Scientist: The target is prophage MuMc02 baseplate assembly protein V from Megasphaera, possibly one domain of it: MATDIYKVLARCIRVGRVSSVDTANASARVTFPDHDDIVSAPLKVLMRGCKSAKDFWMPAVDDQVLCLFIADSGGKGSGAGYVLGTIYSTVDTPPGGGSRVLNVPDDLVINCGSLKVNAGGGDVTVNGISLVSHVHGGVSSGGSNTGKPQ

The starting nanobody, numbered sequentially along its chain, is: QVQLVESGGSLVQPGGSLRLSCAASGRTVSDLDMGWFRQAPGKEREFVAAIYRNDGSANYADSAKGRFTLSRDNTKNTVYLQMNSLKPDDTAVYYCAADRLNMNYFSLDLDLYWGQGTQVTVSS

Computed backbone of the complex, before any changes:
Amino acid sequence: MATDIYKVLARCIRVGRVSSVDTANASARVTFPDHDDIVSAPLKVLMRGCKSAKDFWMPAVDDQVLCLFIADSGGKGSGAGYVLGTIYSTVDTPPGGGSRVLNVPDDLVINCGSLKVNAGGGDVTVNGISLVSHVHGGVSSGGSNTGKPQ
Amino acid sequence: QVQLVESGGSLVQPGGSLRLSCAASGRTVSDLDMGWFRQAPGKEREFVAAIYRNDGSANYADSAKGRFTLSRDNTKNTVYLQMNSLKPDDTAVYYCAADRLNMNYFSLDLDLYWGQGTQVTVSS
Repeated sequence: MATDIYKVLARCIRVGRVSSVDTANASARVTFPDHDDIVSAPLKVLMRGCKSAKDFWMPAVDDQVLCLFIADSGGKGSGAGYVLGTIYSTVDTPPGGGSRVLNVPDDLVINCGSLKVNAGGGDVTVNGISLVSHVHGGVSSGGSNTGKPQ
Repeated sequence: QVQLVESGGSLVQPGGSLRLSCAASGRTVSDLDMGWFRQAPGKEREFVAAIYRNDGSANYADSAKGRFTLSRDNTKNTVYLQMNSLKPDDTAVYYCAADRLNMNYFSLDLDLYWGQGTQVTVSS
């Protein structure tokens, strides 16, 4: 019994690789280095918010992930396995530099009461077009500026 | 204590079909993460299929996908592996396994319950 506790602990916290994802159920199946062809049950992906303040994120296939598992030797509990997050590696390298980077290959959806951006003398650009200083063509030259955006 | 007894292994011709059975005693199969593994002569034991108690769905090794079907019969306390379109490469001793800890994944380095194995031979 006491000699098995280290083996049990080694099973509880693992780094694995995502084999498949199920976005509708917020779950992923993973494999581990010692069992490449053995795929886990669906594991729940940990979120920062699930009720009214939802924060939705899914790992991609082949992502390196940290997992947590809870044993259920009696078979009567729900049992649990979780994906806690992804880990950069020598293959999946971080973006570098000092910036906070959010790279979202698909759509980024932000639902909020208001969105305030304090750019500190900077700007917000979309494909090189400035939010603060863009212009409009197709007007005649004159001595006045347009009104402010509202 | 769980005991697992495999049956149904035999000699079949290439392209044939075979159903393996794993009868469990001591525990209910719906309370266990269950799987099938196989070992050909001179090779390491390899994964074939698993059914996890939490979702009841089956998961297959690439070599088994599309040809093998894993199912569970709770009334007979038995797990089945239906093998179709058999190839000579499928020749092996097939083992039923159950995970003592039910941790939603298998680990061959840890305490599994194993059956005695059943021989499947695919040759002309």

Colleague: None of these binders has been made or tested; structures and binding effects alike are predictions.

Scientist: What do S57G in CDR2 and D109P in CDR3 do?

Colleague: Computed binding goes down sharply. In the starting design, our reference, Ser57 grazes target Arg29 and Asp109 sits near the like-charged target Asp34. The candidate has no reliable pose, so contacts offer no explanation, though glycine and proline may disturb the loops.

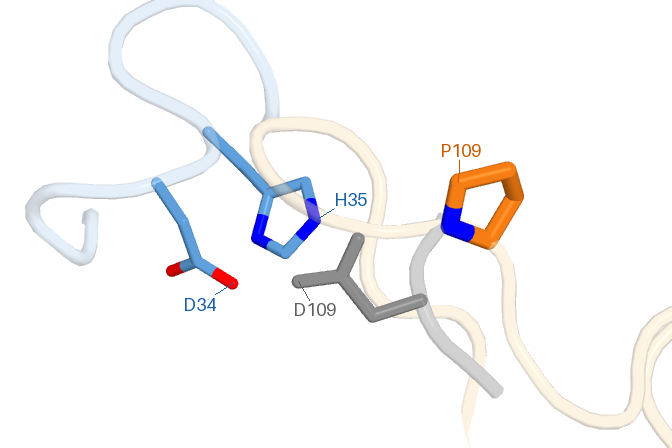
D109P near target Asp34 and His35, overlaid on the reference pose, with the old side chain gray, the new orange and the target blue. In every panel, a dashed line is a polar contact in that particular model; a bond that most other predictions lack is treated as absent in the text.

Scientist: How about N102W, L108G and L110I, all in CDR3?

Colleague: That candidate ranks far lower. In the reference, Asn102 hydrogen-bonds to the target's Asp72 backbone, Leu108 rests on target His35, and Leu110 on target Lys7 and Arg11. The new placement is too uncertain to show which change matters.

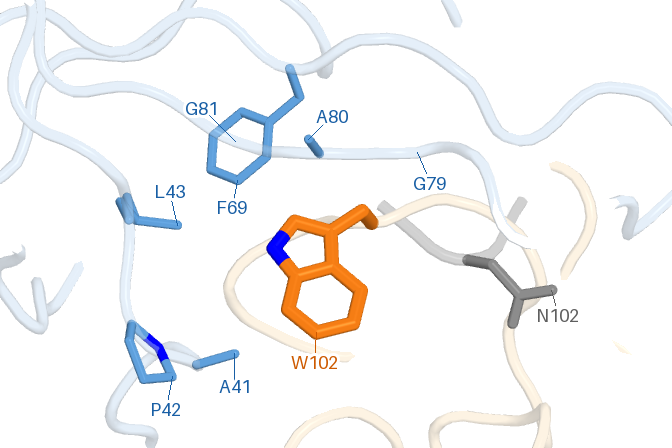
N102W with target Ala41, Pro42, Phe69 and Ala80.

Scientist: And Y52F with L101E?

Colleague: It is expected to be a much weaker binder. Phenylalanine lacks the hydroxyl that Tyr52 offers to the target's Val39 backbone. Glutamate puts a charge where Leu101 meets the greasy target Val8. Either could cost something, but no dependable pose emerges.

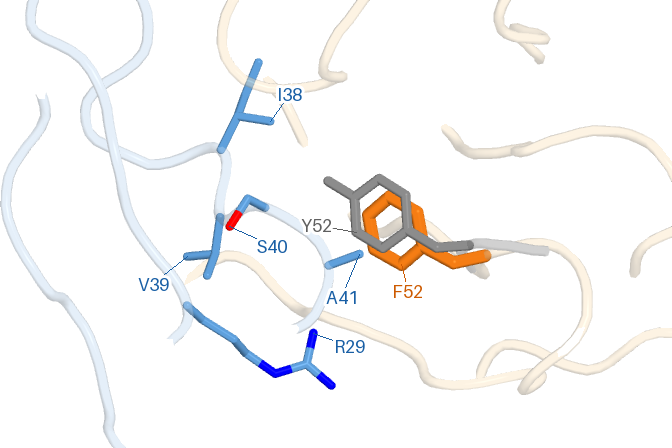
Y52F beside target Val39, Ser40 and Ala41, overlaid on the reference pose.

Scientist: What about Y52F with S57D and N104G?

Colleague: This is predicted to bind more tightly and becomes the reference. Phe52 loses the hydrogen bond but still covers target Val39, Ser40 and Ala41, so the hydroxyl appears dispensable. Asp57 turns serine's glancing contact into a salt bridge with target Arg29, a plausible gain. Gly104 gives up side-chain packing on target Ala41 while keeping their backbone hydrogen bond. The three share the credit.

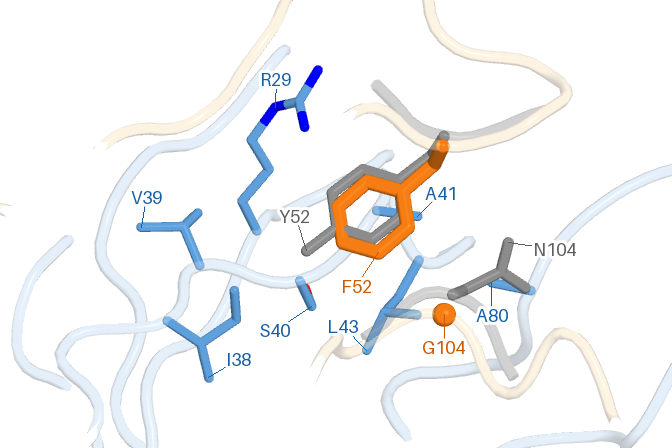
Y52F and N104G with target Val39, Ser40 and Ala41.

Scientist: What happens with F52A, D55Y and Y105F?

Colleague: It ranks far lower, and the pose shifts. Alanine leaves the patch under Phe52 mostly uncovered. Tyr55 replaces aspartate's salt bridge to target Arg29 with a hydrogen bond and packing. In CDR3, Phe105 still touches target Phe32 and Phe69 but loses tyrosine's hydrogen bond to the target's Arg11 backbone. Any of these losses could contribute.

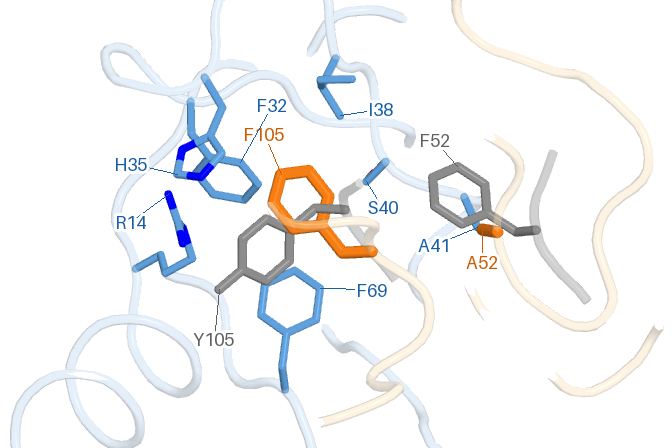
Y105F and F52A with target Phe32, Ser40, Ala41 and Phe69.

Scientist: What do R53K and N54I do in CDR2?

Colleague: Computed binding stays about level, so the reference stands. Lys53 keeps the salt bridge to target Asp72 but loses arginine's packing and its bond to the target's Gly79 backbone. Ile54 drops asparagine's bond to the target's Gly77 backbone and makes only light contact. The positive charge may be what counts most here.

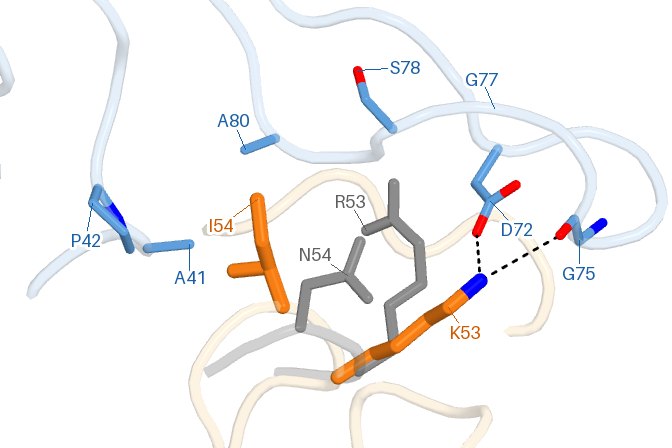
R53K and N54I near target Asp72, Gly75, Gly77 and Ser78.

Scientist: And D109W with L110D?

Colleague: It ranks about the same and is not kept. In the reference, Asp109 now pairs with target Arg14, whereas Trp109 finds no lasting partner. Asp110 loses leucine's packing on target Arg11. The pose shifts and binder Asp99 regains an earlier salt bridge to that arginine, perhaps compensating.

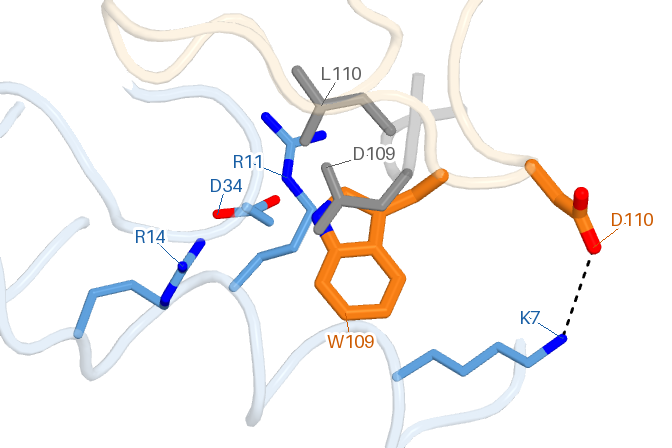
D109W and L110D with target Lys7, Arg11, Arg14 and Asp34.

Scientist: What about D109K and L110W?

Colleague: The model makes this more likely to bind, and it is the new reference. Lys109 has no stable contact, while Trp110 lies against target Lys7 instead of Arg11; a broad ring can suit lysine's hydrocarbon stem. Binder Asp99 again pairs with target Arg11, and binder Leu101 packs against target Val8. The gain may be partly indirect.

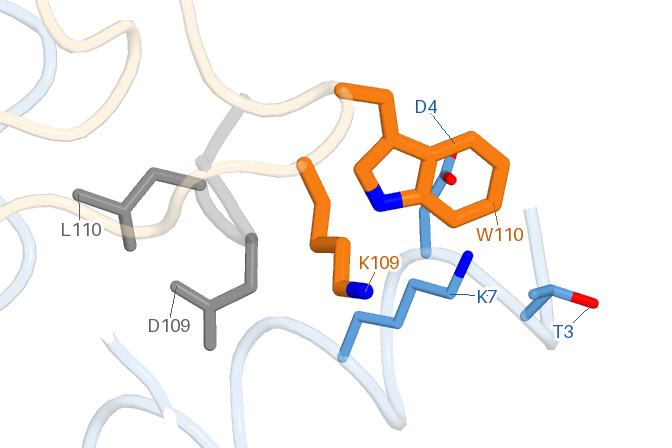
L110W and D109K near target Thr3, Asp4 and Lys7, with the old binder overlaid on the new pose.

Scientist: How do D31E in CDR1 and L108M fare?

Colleague: Predicted binding is essentially unchanged, and the reference stays. Glu31 preserves the salt bridge to target Lys76, though not aspartate's packing. Met108 only skims the target, where leucine sat against His35, Asp36 and Ile38. Those packing contacts seem to be expendable.

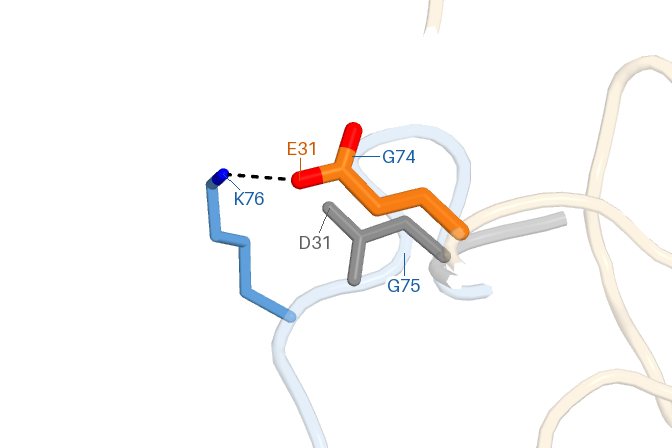
D31E beside target Gly74, Gly75 and Lys76.

Scientist: And D55T, N102E and L108H?

Colleague: Together they rank far lower. Thr55 cannot form aspartate's salt bridge with target Arg29. Glu102 brings an acid near target Asp72, where asparagine bonded to the backbone, and His108 is more polar than leucine. Without a trustworthy pose, these are only suspects.

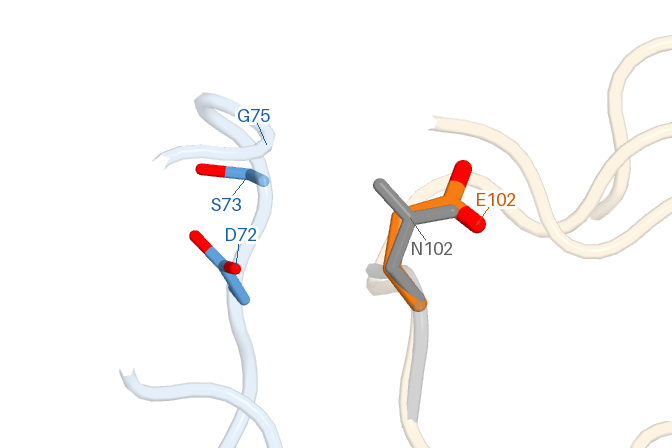
N102E with target Asp72, Ser73 and Gly75.

Scientist: What about L101E with N102G?

Colleague: It is predicted to bind much more weakly. Glu101 keeps its backbone bond to target Asp72 and reaches target Arg11 and Ser73, but leaves Val8. Gly102 loses asparagine's bonds to the target's Asp72 and Ser73 backbone, and binder Asp31 parts from target Lys76. Both candidates containing L101E fall, which suggests a hydrophobic preference, though neither isolates it.

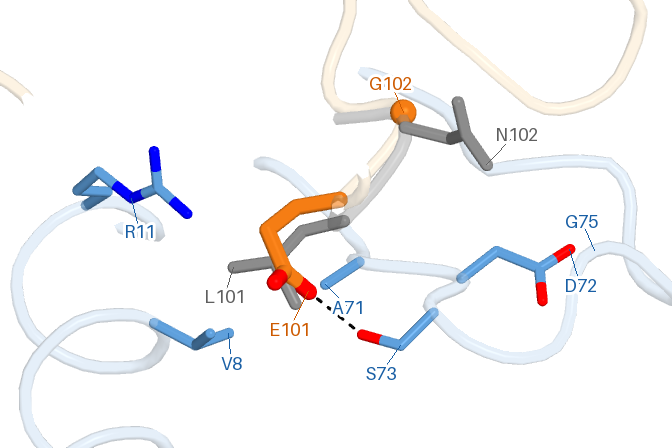
L101E and N102G with target Val8, Arg11, Asp72 and Ser73.

Scientist: What comes of R100H, M103I and G104T in CDR3?

Colleague: Computed binding drops steeply. Arg100 only brushes target Ser73, but Met103 nestles among target Arg11, Cys12, Phe69, Ile70 and Ala71, and Gly104 bonds to the target's Ala41 backbone. Isoleucine and threonine branch close to the backbone and might crowd this stretch, but the model cannot place the candidate with confidence.

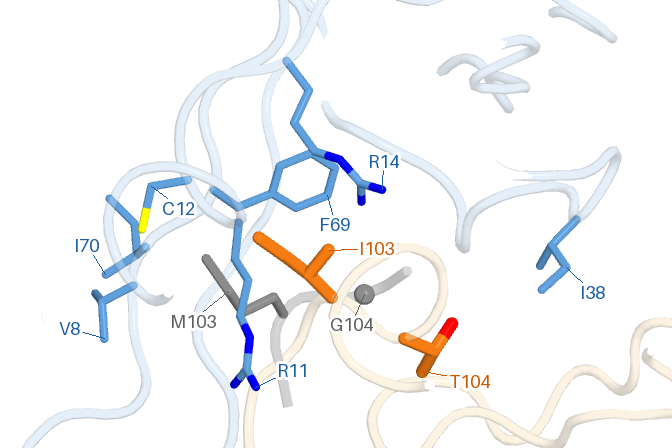
M103I and G104T with target Arg11, Cys12, Phe69 and Ile70.

Scientist: And D55Y with S107G?

Colleague: Expect a much weaker binder. Tyr55 lies on target Ala41 and Pro42 without the salt bridge to Arg29, and Gly107 loses most of serine's contact with target Arg11. Every candidate replacing Asp55 falls, so its charge probably matters, although other mutations always accompany the change.

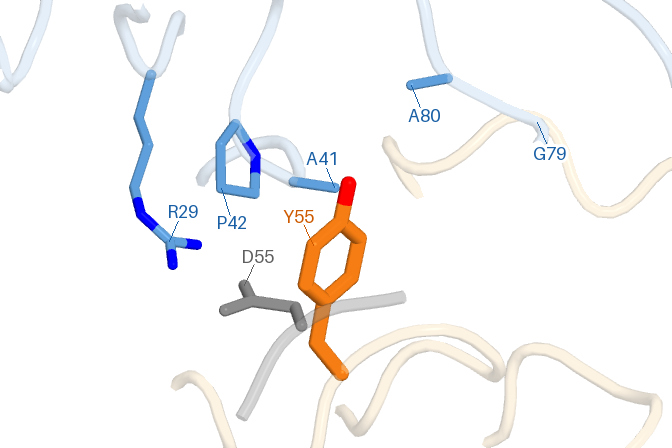
D55Y with target Arg29, Ala41 and Pro42.

Scientist: How about R53S, M103L and F106P?

Colleague: By the model, this is far less likely to bind. Ser53 loses the salt bridge to target Asp72 that both arginine and lysine make. Leu103 keeps methionine's contacts except target Ile70. Pro106 touches target Ile38, as phenylalanine did, and adds a backbone bond to target His35. Binder Arg27 also releases the target's Ser73 and Gly74 backbone, so the trouble may center on that loop.

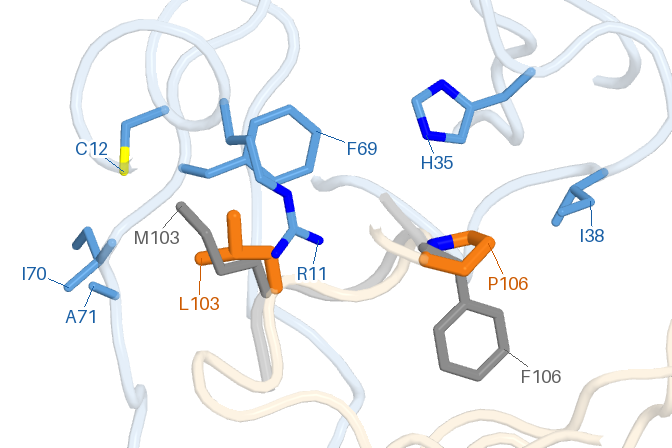
M103L and F106P with target Cys12, His35, Ile38, Phe69 and Ile70.

Scientist: What do F106I and W110V do?

Colleague: Computed binding goes up, making this the reference. Ile106 still packs against target Ile38, so an aromatic ring seems unnecessary. Val110 contacts target Arg11 rather than Lys7. Between them, binder Ser107 moves onto target His35 and the backbone of binder Leu108 bonds to target Asp36. The smaller side chains may let CDR3 settle better.

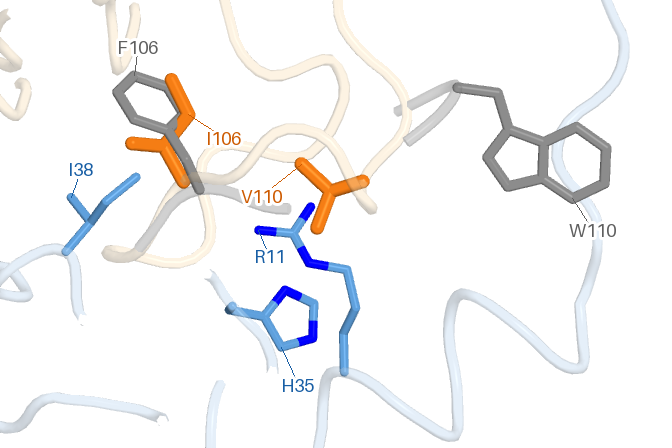
W110V and F106I with target Arg11, His35 and Ile38, with the old binder overlaid on the new pose.

Scientist: And R53Y with V110Y?

Colleague: It ranks far lower. Tyr53 bonds to the target's Gly77 and Gly79 backbone but cannot form a salt bridge with Asp72, and binder Arg27 again lets go of that loop. Tyr110 keeps valine's contact with target Arg11 and adds a bond to His35. The new contacts apparently do not offset the losses.

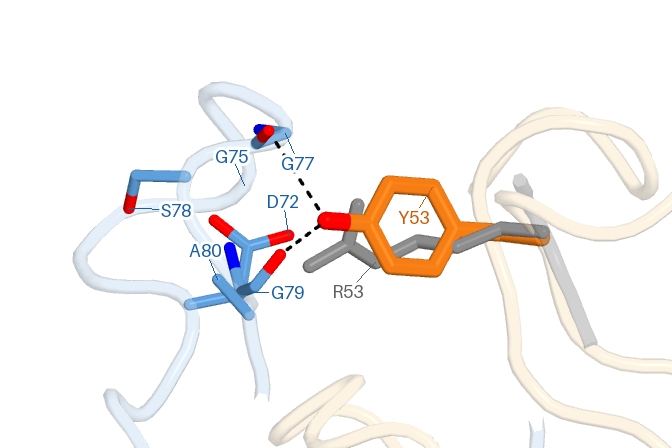
R53Y with target Asp72, Gly77 and Gly79.

Scientist: What about R27S in CDR1 with Y105G?

Colleague: Predicted binding is much weaker. Ser27 loses arginine's hold on the target's Ser73 and Gly74 backbone. Tyr105 lay among target Arg11, Arg14, Phe32, His35, Ser40 and Phe69, while glycine retains only a backbone bond to Arg11. Emptying that pocket is probably costly, though the two effects cannot be separated.

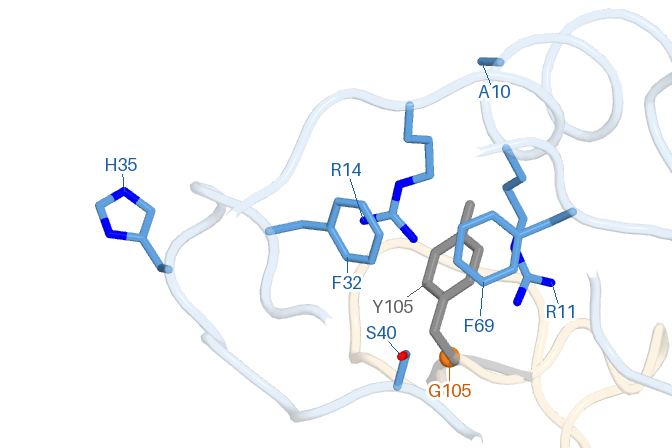
Y105G with target Arg11, Arg14, Phe32, His35 and Phe69.

Scientist: Which design is best overall?

Colleague: The one carrying Y52F, S57D, N104G, F106I, D109K and, by way of tryptophan, L110V. It ranks far higher than the start and has a confidently predicted interface, where Lys109 now bonds to the target's Asp34 backbone.

Its sequence is: QVQLVESGGSLVQPGGSLRLSCAASGRTVSDLDMGWFRQAPGKEREFVAAIFRNDGDANYADSAKGRFTLSRDNTKNTVYLQMNSLKPDDTAVYYCAADRLNMGYISLKVDLYWGQGTQVTVSS

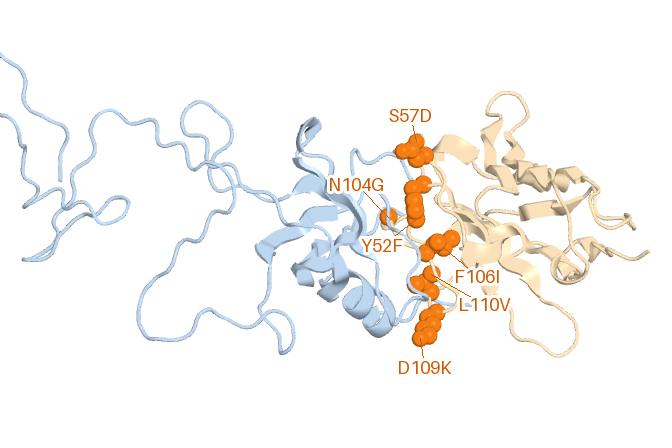
The final complex, with the target pale blue, the binder pale orange and side chains differing from the start as orange spheres.

Scientist: So what does this target want from a binder?

Colleague: The predictions favor a hydrophobic center, with binder Met103 and Tyr105 around target Phe69, Leu101 on target Val8, Ile106 on target Ile38, and an aromatic at binder position 52 over target Ser40 and Ala41. Around it they favor matched charges: binder acids at 55 and 57 for target Arg29, at 31 for Lys76 and at 99 for Arg11, and a base at 53 for Asp72. Binder Arg27 and Asn102 hold the backbone of the target's Asp72 to Gly74 loop, and Gly104 that of Ala41. Binder positions 109 and 110 tolerate more variety.

They disfavor removing the charge at binder position 53 or 55, placing acids at 101 or 102, and stripping the ring from 52 or 105. Since every candidate combines mutations, these preferences remain inferences.